Designing an antibody Fv against hydroxyphenylacetyl-CoA thioesterase PaaI

Target, PaaI from the Terrabacteria group: MRSDPYSEMLGMELLDIEPGYSRVSMVIRDDMFNFNDLPHGGAIFSLADVAFAAASNSHGIVSVALNMEISYLRSVPSGTRLLAEATEEHLGRRTALYHITVKSEEGDLIASCHGVVYRKKAKLLES

Starting Fv, numbered sequentially along each chain: VH: EVQLQESGPSLVKPSQTLSLTCSVTGDLVISSGRSWIRKFPGNKLEYMGYISLTGSTYYHPSLKSRISITRDTSKNQYYLQLNSVTTEDTATYYCASPSFSVWGAGTTVTVSS VL: DIVLTQSPATLSVTPGDSVSLSCRASQSIYIELHWYQQKSHESPRLLIKYASTRLSGIPSRFSGSGSGTDFTLSINSVETEDFGMYFCQQTIKDPYTFGGGTKLEIK

Co-folded model of the target and the binder:
Amino acid sequence: MRSDPYSEMLGMELLDIEPGYSRVSMVIRDDMFNFNDLPHGGAIFSLADVAFAAASNSHGIVSVALNMEISYLRSVPSGTRLLAEATEEHLGRRTALYHITVKSEEGDLIASCHGVVYRKKAKLLES
Amino acid sequence: EVQLQESGPSLVKPSQTLSLTCSVTGDLVISSGRSWIRKFPGNKLEYMGYISLTGSTYYHPSLKSRISITRDTSKNQYYLQLNSVTTEDTATYYCASPSFSVWGAGTTVTVSS
Amino acid sequence: DIVLTQSPATLSVTPGDSVSLSCRASQSIYIELHWYQQKSHESPRLLIKYASTRLSGIPSRFSGSGSGTDFTLSINSVETEDFGMYFCQQTIKDPYTFGGGTKLEIK
């Protein structure tokens, strides 16, 4: 789950994965800042999205995002290690709800996110 | 269902190294990290550290000079090594999944001469 | 380190009573507060994540609330299997820390 080119380009590391759960880290770099010298919202969202995808697909059923929403709560300087944690709040037959937090190593909550997936029909992993 | 189980010596002498193994049994999709937690006499819990899916480790600062957490992914086993133990390391030791939703049964280790 | 202070240290109650257990953090931990139950000779059991999210299989009589520094675990109509130790844990900042526990015992 940690080998996709986009997450590798951004320097993400999948730290943990369990059924309905994931943790992903990323160091926010200078090239991830916007014109106002704030971390680009897209970089923060990408970290949350990778954690969300890892957690939602951890059951072995292909799951695709239906909806994601994010609240950006605090900025951080370049060089900060961010940790995204995705936790399953509800698992249904066809949908599931996740809460994703992005925090700094210093203990600041950077963003809070919720996501809903559609769970496709079960199929063999190699298909 | 997934089960974690700690194993190792129940008695270790001061100044020796405490070595414990966390094994996983049952239906397993948990190729994930593992945390180690200990409970002292008197019901004080201490998070000791963990190893991530990729082998990255975190250690509690008070233990950093003496602790090592490693794994053997081919055996799906995780290891705790605590060097130079004293009687203050007497505790029940647990391994747990990173989400803390699955805990081992715990193993009690007494450090005594 | 972030200190979690649990009170009271001991709660003596009769089955059927409703109780509240307090956990207070030394600094804001937002909602990164989790509650565990530990019965004698058992491992800790996670009950509530993120202050208020009850895990699957946990009876609905358990509920959590709070944010920032003040958190509460409520048990509505205590049952005999609920007696034991209850711990809170924060995960906002390393090292993760636990509270000292509240013992729930039969009166």

All structures and outcomes here are computed predictions rather than measurements, and real binding may differ.

1. What does heavy-chain S32I/L53F/T54S/S99R do to the starting design, the initial reference? The original residues hydrogen-bond to target I17, L15, E13 and E18, respectively. The mutant is expected to be a far weaker binder. It cannot be placed reliably on the target, so disruption of those bonds is only a possible cause.

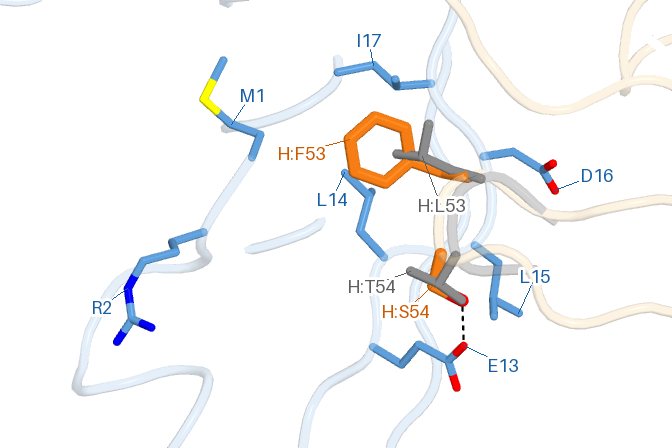
Heavy-chain L53F/T54S near target E13, L14 and L15, with old side chains gray, new ones orange and target residues blue. Only one of the repeated predictions is pictured each time, with dashes for its possible hydrogen bonds; the text follows the consensus of the predictions, so the two can differ.

2. Heavy-chain S52 rests against target L15, while heavy-chain L53 touches L14 and bonds to L15 backbone to backbone. How does S52F/L53R fare? A much weaker binder is expected. Its binding geometry is uncertain, though the larger side chains may crowd this target strand.

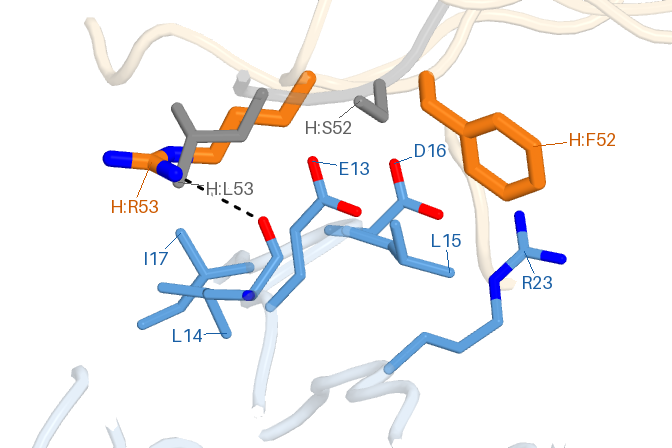
Heavy-chain S52F/L53R beside target L14, L15 and D16.

3. What about heavy-chain S52R/L53E with light-chain Y30L/Y96I? The heavy-chain pair meets target L14 and L15; light-chain Y30 lies against target D108 and L109, and Y96 grazes R23 and K103. This too is expected to be a far weaker binder. No dependable complex emerges; new charges beside the target leucines may contribute, but no mutation is isolated.

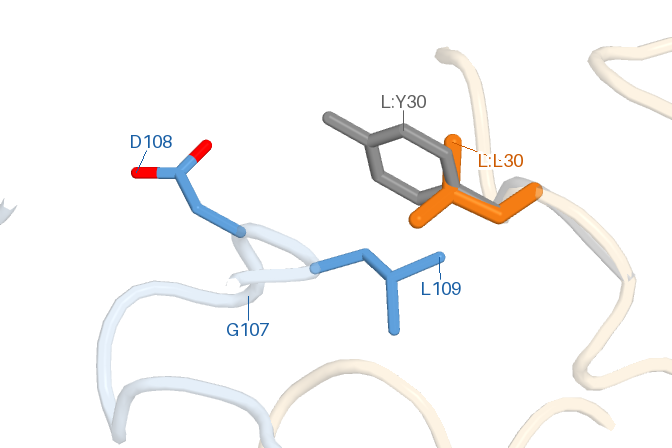
Light-chain Y30L, overlaid on the reference pose, near target G107, D108 and L109.

4. Heavy-chain L28 has no lasting target contact, and light-chain Y50 hydrogen-bonds to target E85. What follows from heavy-chain L28F with light-chain Y50F? The mutant is expected to be a stronger binder and becomes the reference. Heavy-chain F28 meets target E18 and P19, and light-chain F50 meets target T87, although heavy-chain P98 loses its packing against E18. Added nonpolar contact from either ring may explain the gain.

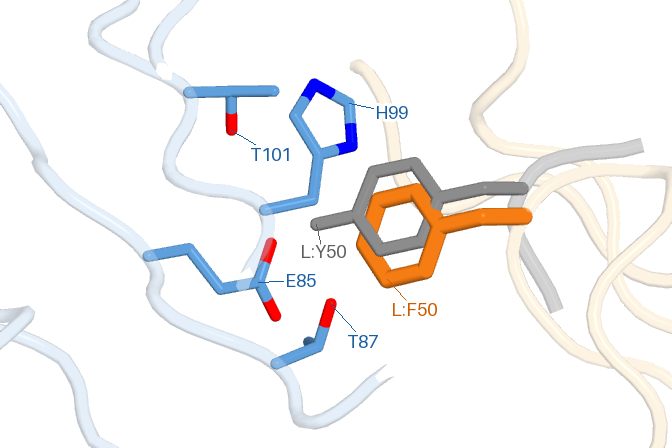
Light-chain Y50F beside target E85 and T87.

5. How does heavy-chain L53I/S56T/S101D with light-chain F50Y compare? Heavy-chain L53 contacts target L14 and L15, the serines skim target E13 and E18, and light-chain F50 touches target T87. The expectation is a much weaker binder. Heavy-chain I53 keeps the backbone bond, while heavy-chain T56 and light-chain Y50 bond to target E13 and E85. However, heavy-chain D101 sits near target E18, and repulsion may outweigh those additions.

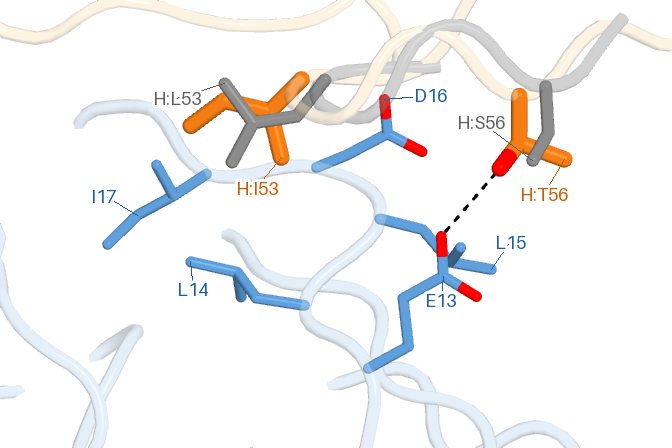
Heavy-chain L53I/S56T near target E13, L14 and L15.

6. Light-chain T91 hydrogen-bonds through its backbone to target K103. What does T91V do? It is expected to give a stronger binder and is carried forward. The bond persists, so the contacts do not explain the gain; swapping a hydroxyl for a methyl may suit the loop's own packing.

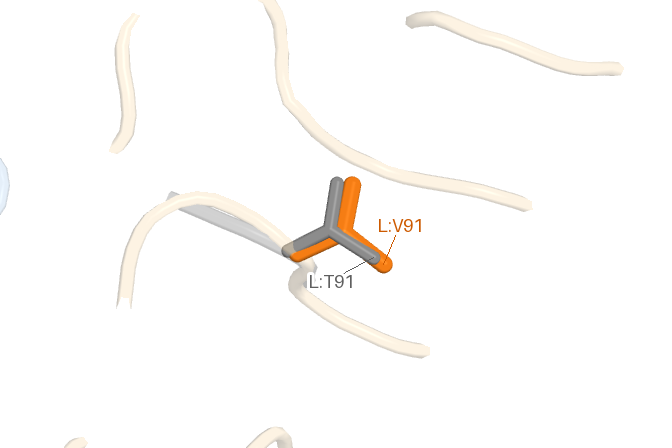
Light-chain T91V, with no target residue close enough to draw.

7. Heavy-chain G33 and S56 bond to target D16 and E13, light-chain I92 contacts target K103 and G107, and light-chain Y96 brushes target R23. What happens with heavy-chain G33M/S56P and light-chain I92W/Y96F? A far weaker binder is expected. The new aromatics pack against target K103 and R23, but the Fv shifts and heavy-chain bonds to target E13, D16, I17 and E18 are lost. Methionine may need room that glycine did not.

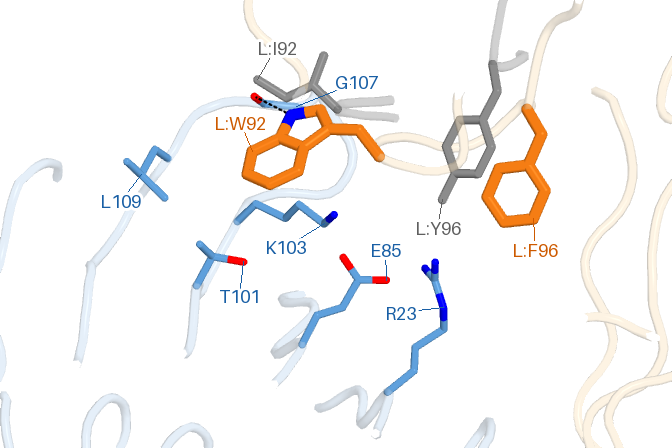
Light-chain I92W/Y96F near target R23, K103 and G107.

8. What is the effect of light-chain Y30I, where tyrosine touches target L109 and now hydrogen-bonds to target S112? The mutant is expected to be a weaker binder. Isoleucine still reaches L109 but has no hydroxyl for S112, suggesting that tyrosine's reach and polar tip are useful.

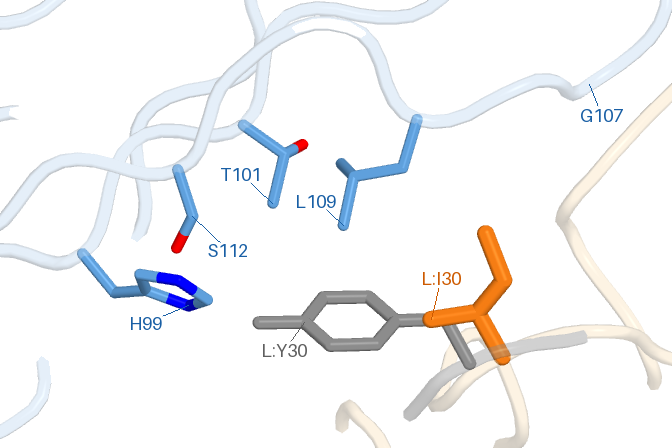
Light-chain Y30I beside target L109 and S112.

9. Heavy-chain S32, L53 and S56 bond to target I17, L15 and E13, and light-chain K93 lies against target E106 and G107. How does heavy-chain S32G/L53I/S56T with light-chain K93R fare? A weaker binder is expected. Arginine adds a bond to the E106 backbone, but losing the I17 bond and heavy-chain L53's packing against target L14 may cost more.

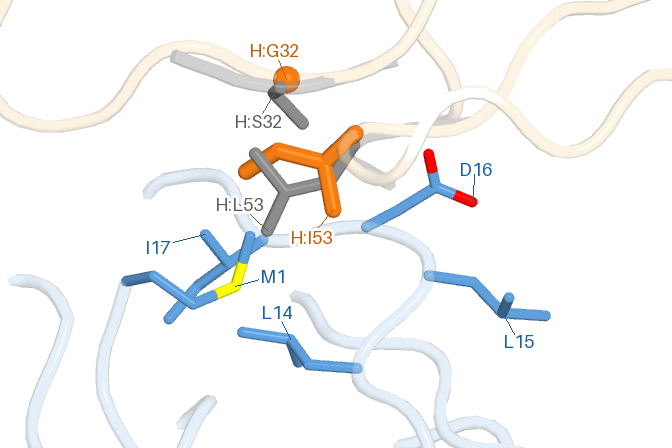
Heavy-chain S32G/L53I near target L14, L15 and I17.

10. What comes of heavy-chain F28L/S101R with light-chain F50Y/V91T? Heavy-chain F28 now lacks a stable contact and S101 grazes target E18; light-chain F50 meets target E85 and T87, and V91 bonds to K103. This is expected to be a much weaker binder. Arginine bonds to the target P19 backbone and tyrosine to E85, but bonds to the backbones of target I17 and E88 disappear. Undoing the earlier accepted mutations probably contributes.

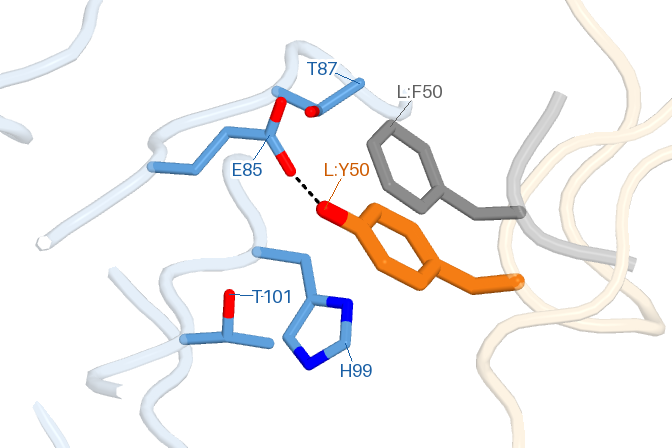
Light-chain F50Y among target E85, T87, H99 and T101.

11. Heavy-chain I30 skims target I17 and S58, heavy-chain Y50 bonds to and packs against target R23, and heavy-chain T54 and S56 bond to target E13. What does I30A/Y50A/T54D/S56T do? The mutant, expected to be a stronger binder, becomes the reference. Those bonds vanish and heavy-chain D54 lies near the like-charged E13, while light-chain K49 gains a bond to target T87. These contacts do not readily explain the improvement.

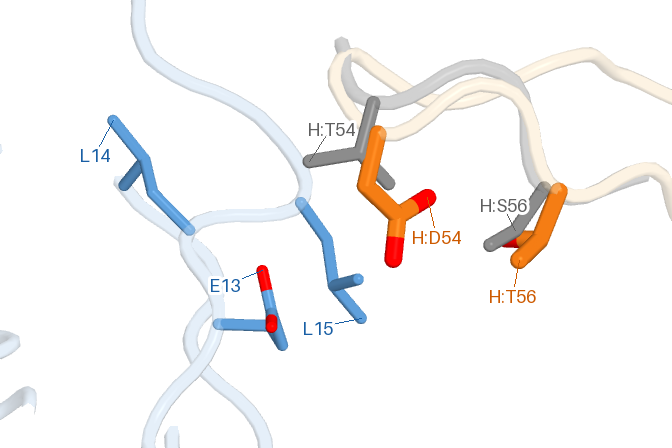
Heavy-chain T54D/S56T beside target E13, L14 and L15.

12. Does light-chain I31Q matter, given that isoleucine rests against target H99? An about equally strong binder is expected, and the reference stays. Glutamine makes no lasting contact, while light-chain Y30 picks up target D108. The lost packing may be minor or compensated.

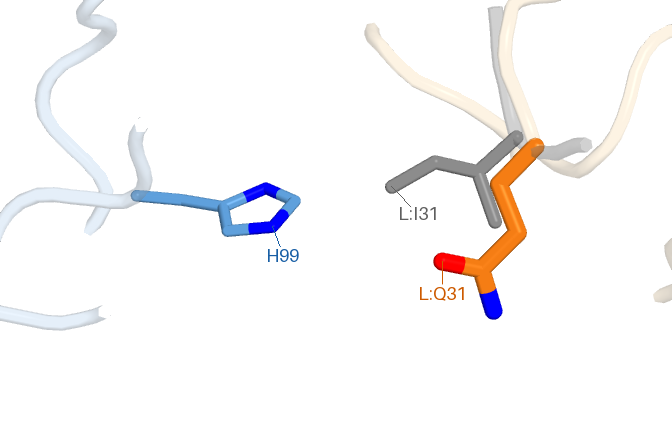
Light-chain I31Q near target H99.

13. Heavy-chain P98 and S99 together contact target D16, E18 and Y21, while light-chain I31 and I92 cover target H99, K103 and G107. How does heavy-chain P98G/S99A with light-chain I31T/I92M compare? It is expected to be a far weaker binder. Its placement is unresolved; losing proline's rigidity and serine's hydroxyl may loosen the hold on E18.

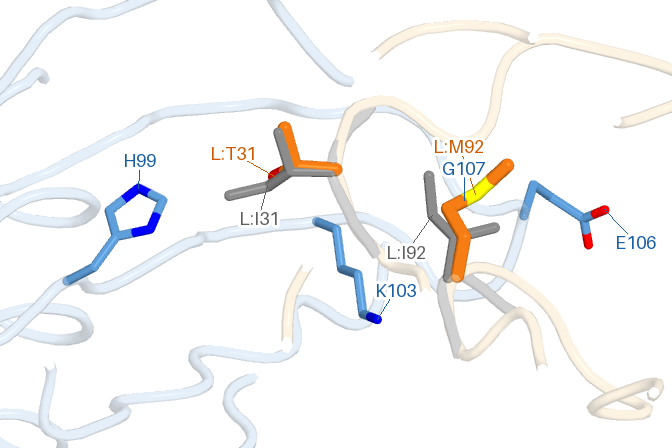
Light-chain I31T/I92M, overlaid on the reference pose, near target H99, K103 and G107.

14. What about heavy-chain G33S alone, where glycine now only brushes target D16? A much weaker binder is expected. Serine bonds to D16, but the Fv shifts, losing heavy-chain S32's bond to target I17 and the hold of heavy-chain S52 and the L53 backbone on target L15. As with methionine, a side chain here seems to displace the Fv.

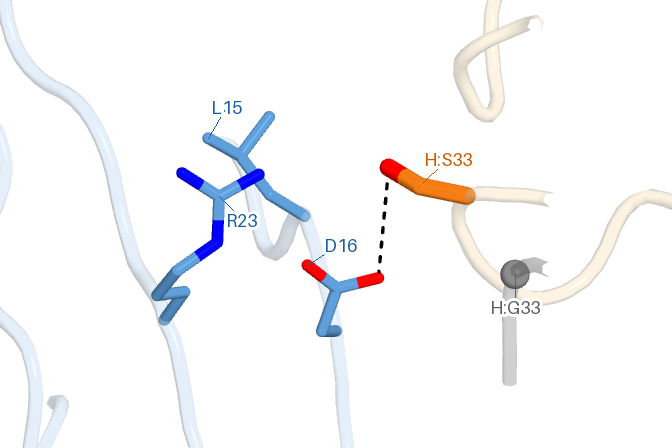
Heavy-chain G33S near target L15, D16 and R23.

15. Heavy-chain P98 lies against target D16 and E18; light-chain F50 meets target E85 and T87, and light-chain I92 and K93 span target K103, E106 and G107. What results from heavy-chain P98G with light-chain F50Y/I92Q/K93R? The expectation is a far weaker binder. Glycine bonds to E18, glutamine bonds to G107, and arginine forms a salt bridge with target D108. Lost packing and a more flexible heavy-chain CDR3 may outweigh these polar gains.

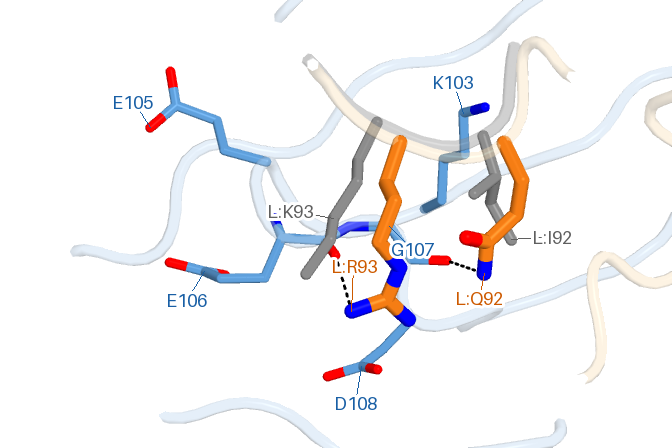
Light-chain I92Q/K93R near target K103, E106, G107 and D108.

The best design is mutant 11, expected to be a far stronger binder than the start. It carries heavy-chain L28F/I30A/Y50A/T54D/S56T and light-chain Y50F/T91V: VH: EVQLQESGPSLVKPSQTLSLTCSVTGDFVASSGRSWIRKFPGNKLEYMGAISLDGTTYYHPSLKSRISITRDTSKNQYYLQLNSVTTEDTATYYCASPSFSVWGAGTTVTVSS VL: DIVLTQSPATLSVTPGDSVSLSCRASQSIYIELHWYQQKSHESPRLLIKFASTRLSGIPSRFSGSGSGTDFTLSINSVETEDFGMYFCQQVIKDPYTFGGGTKLEIK

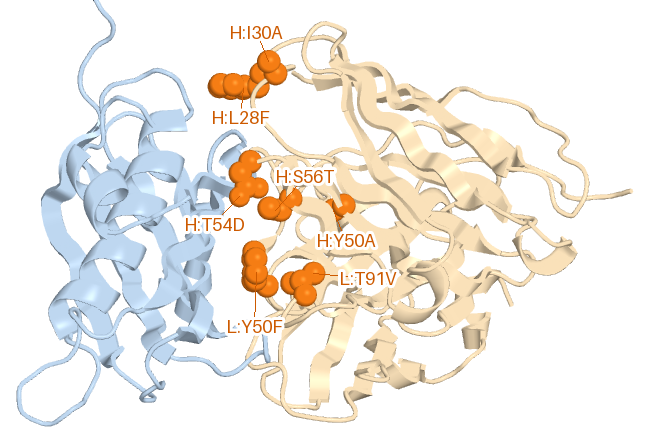
The final complex, with the target pale blue, the binder pale orange and side chains that differ from the start as orange spheres.

The predictions favor a heavy chain that fits closely along target L14 to E18. Heavy-chain S32 bonds to the I17 backbone, small S52 and aliphatic L53 meet the target leucines, and serines 97, 99 and 101 offer hydroxyls to E18 around a rigid P98. Heavy-chain position 33 does best as glycine.

On the light chain, they favor tyrosine at 30 for target L109 and S112, and valine over threonine at 91. The best design also keeps acidic light-chain E32 and the backbones of 91 and 92 on target K103. Phenylalanine seems preferable at light-chain 50, against target E85 and T87, though it is never tested alone.

The predictions discourage bulky or charged residues at heavy-chain 52 and 53, charge at 101 and glycine at 98, all on evidence from combined mutations. Extra hydrogen bonds appear to be a poor trade when they disturb the existing backbone contacts.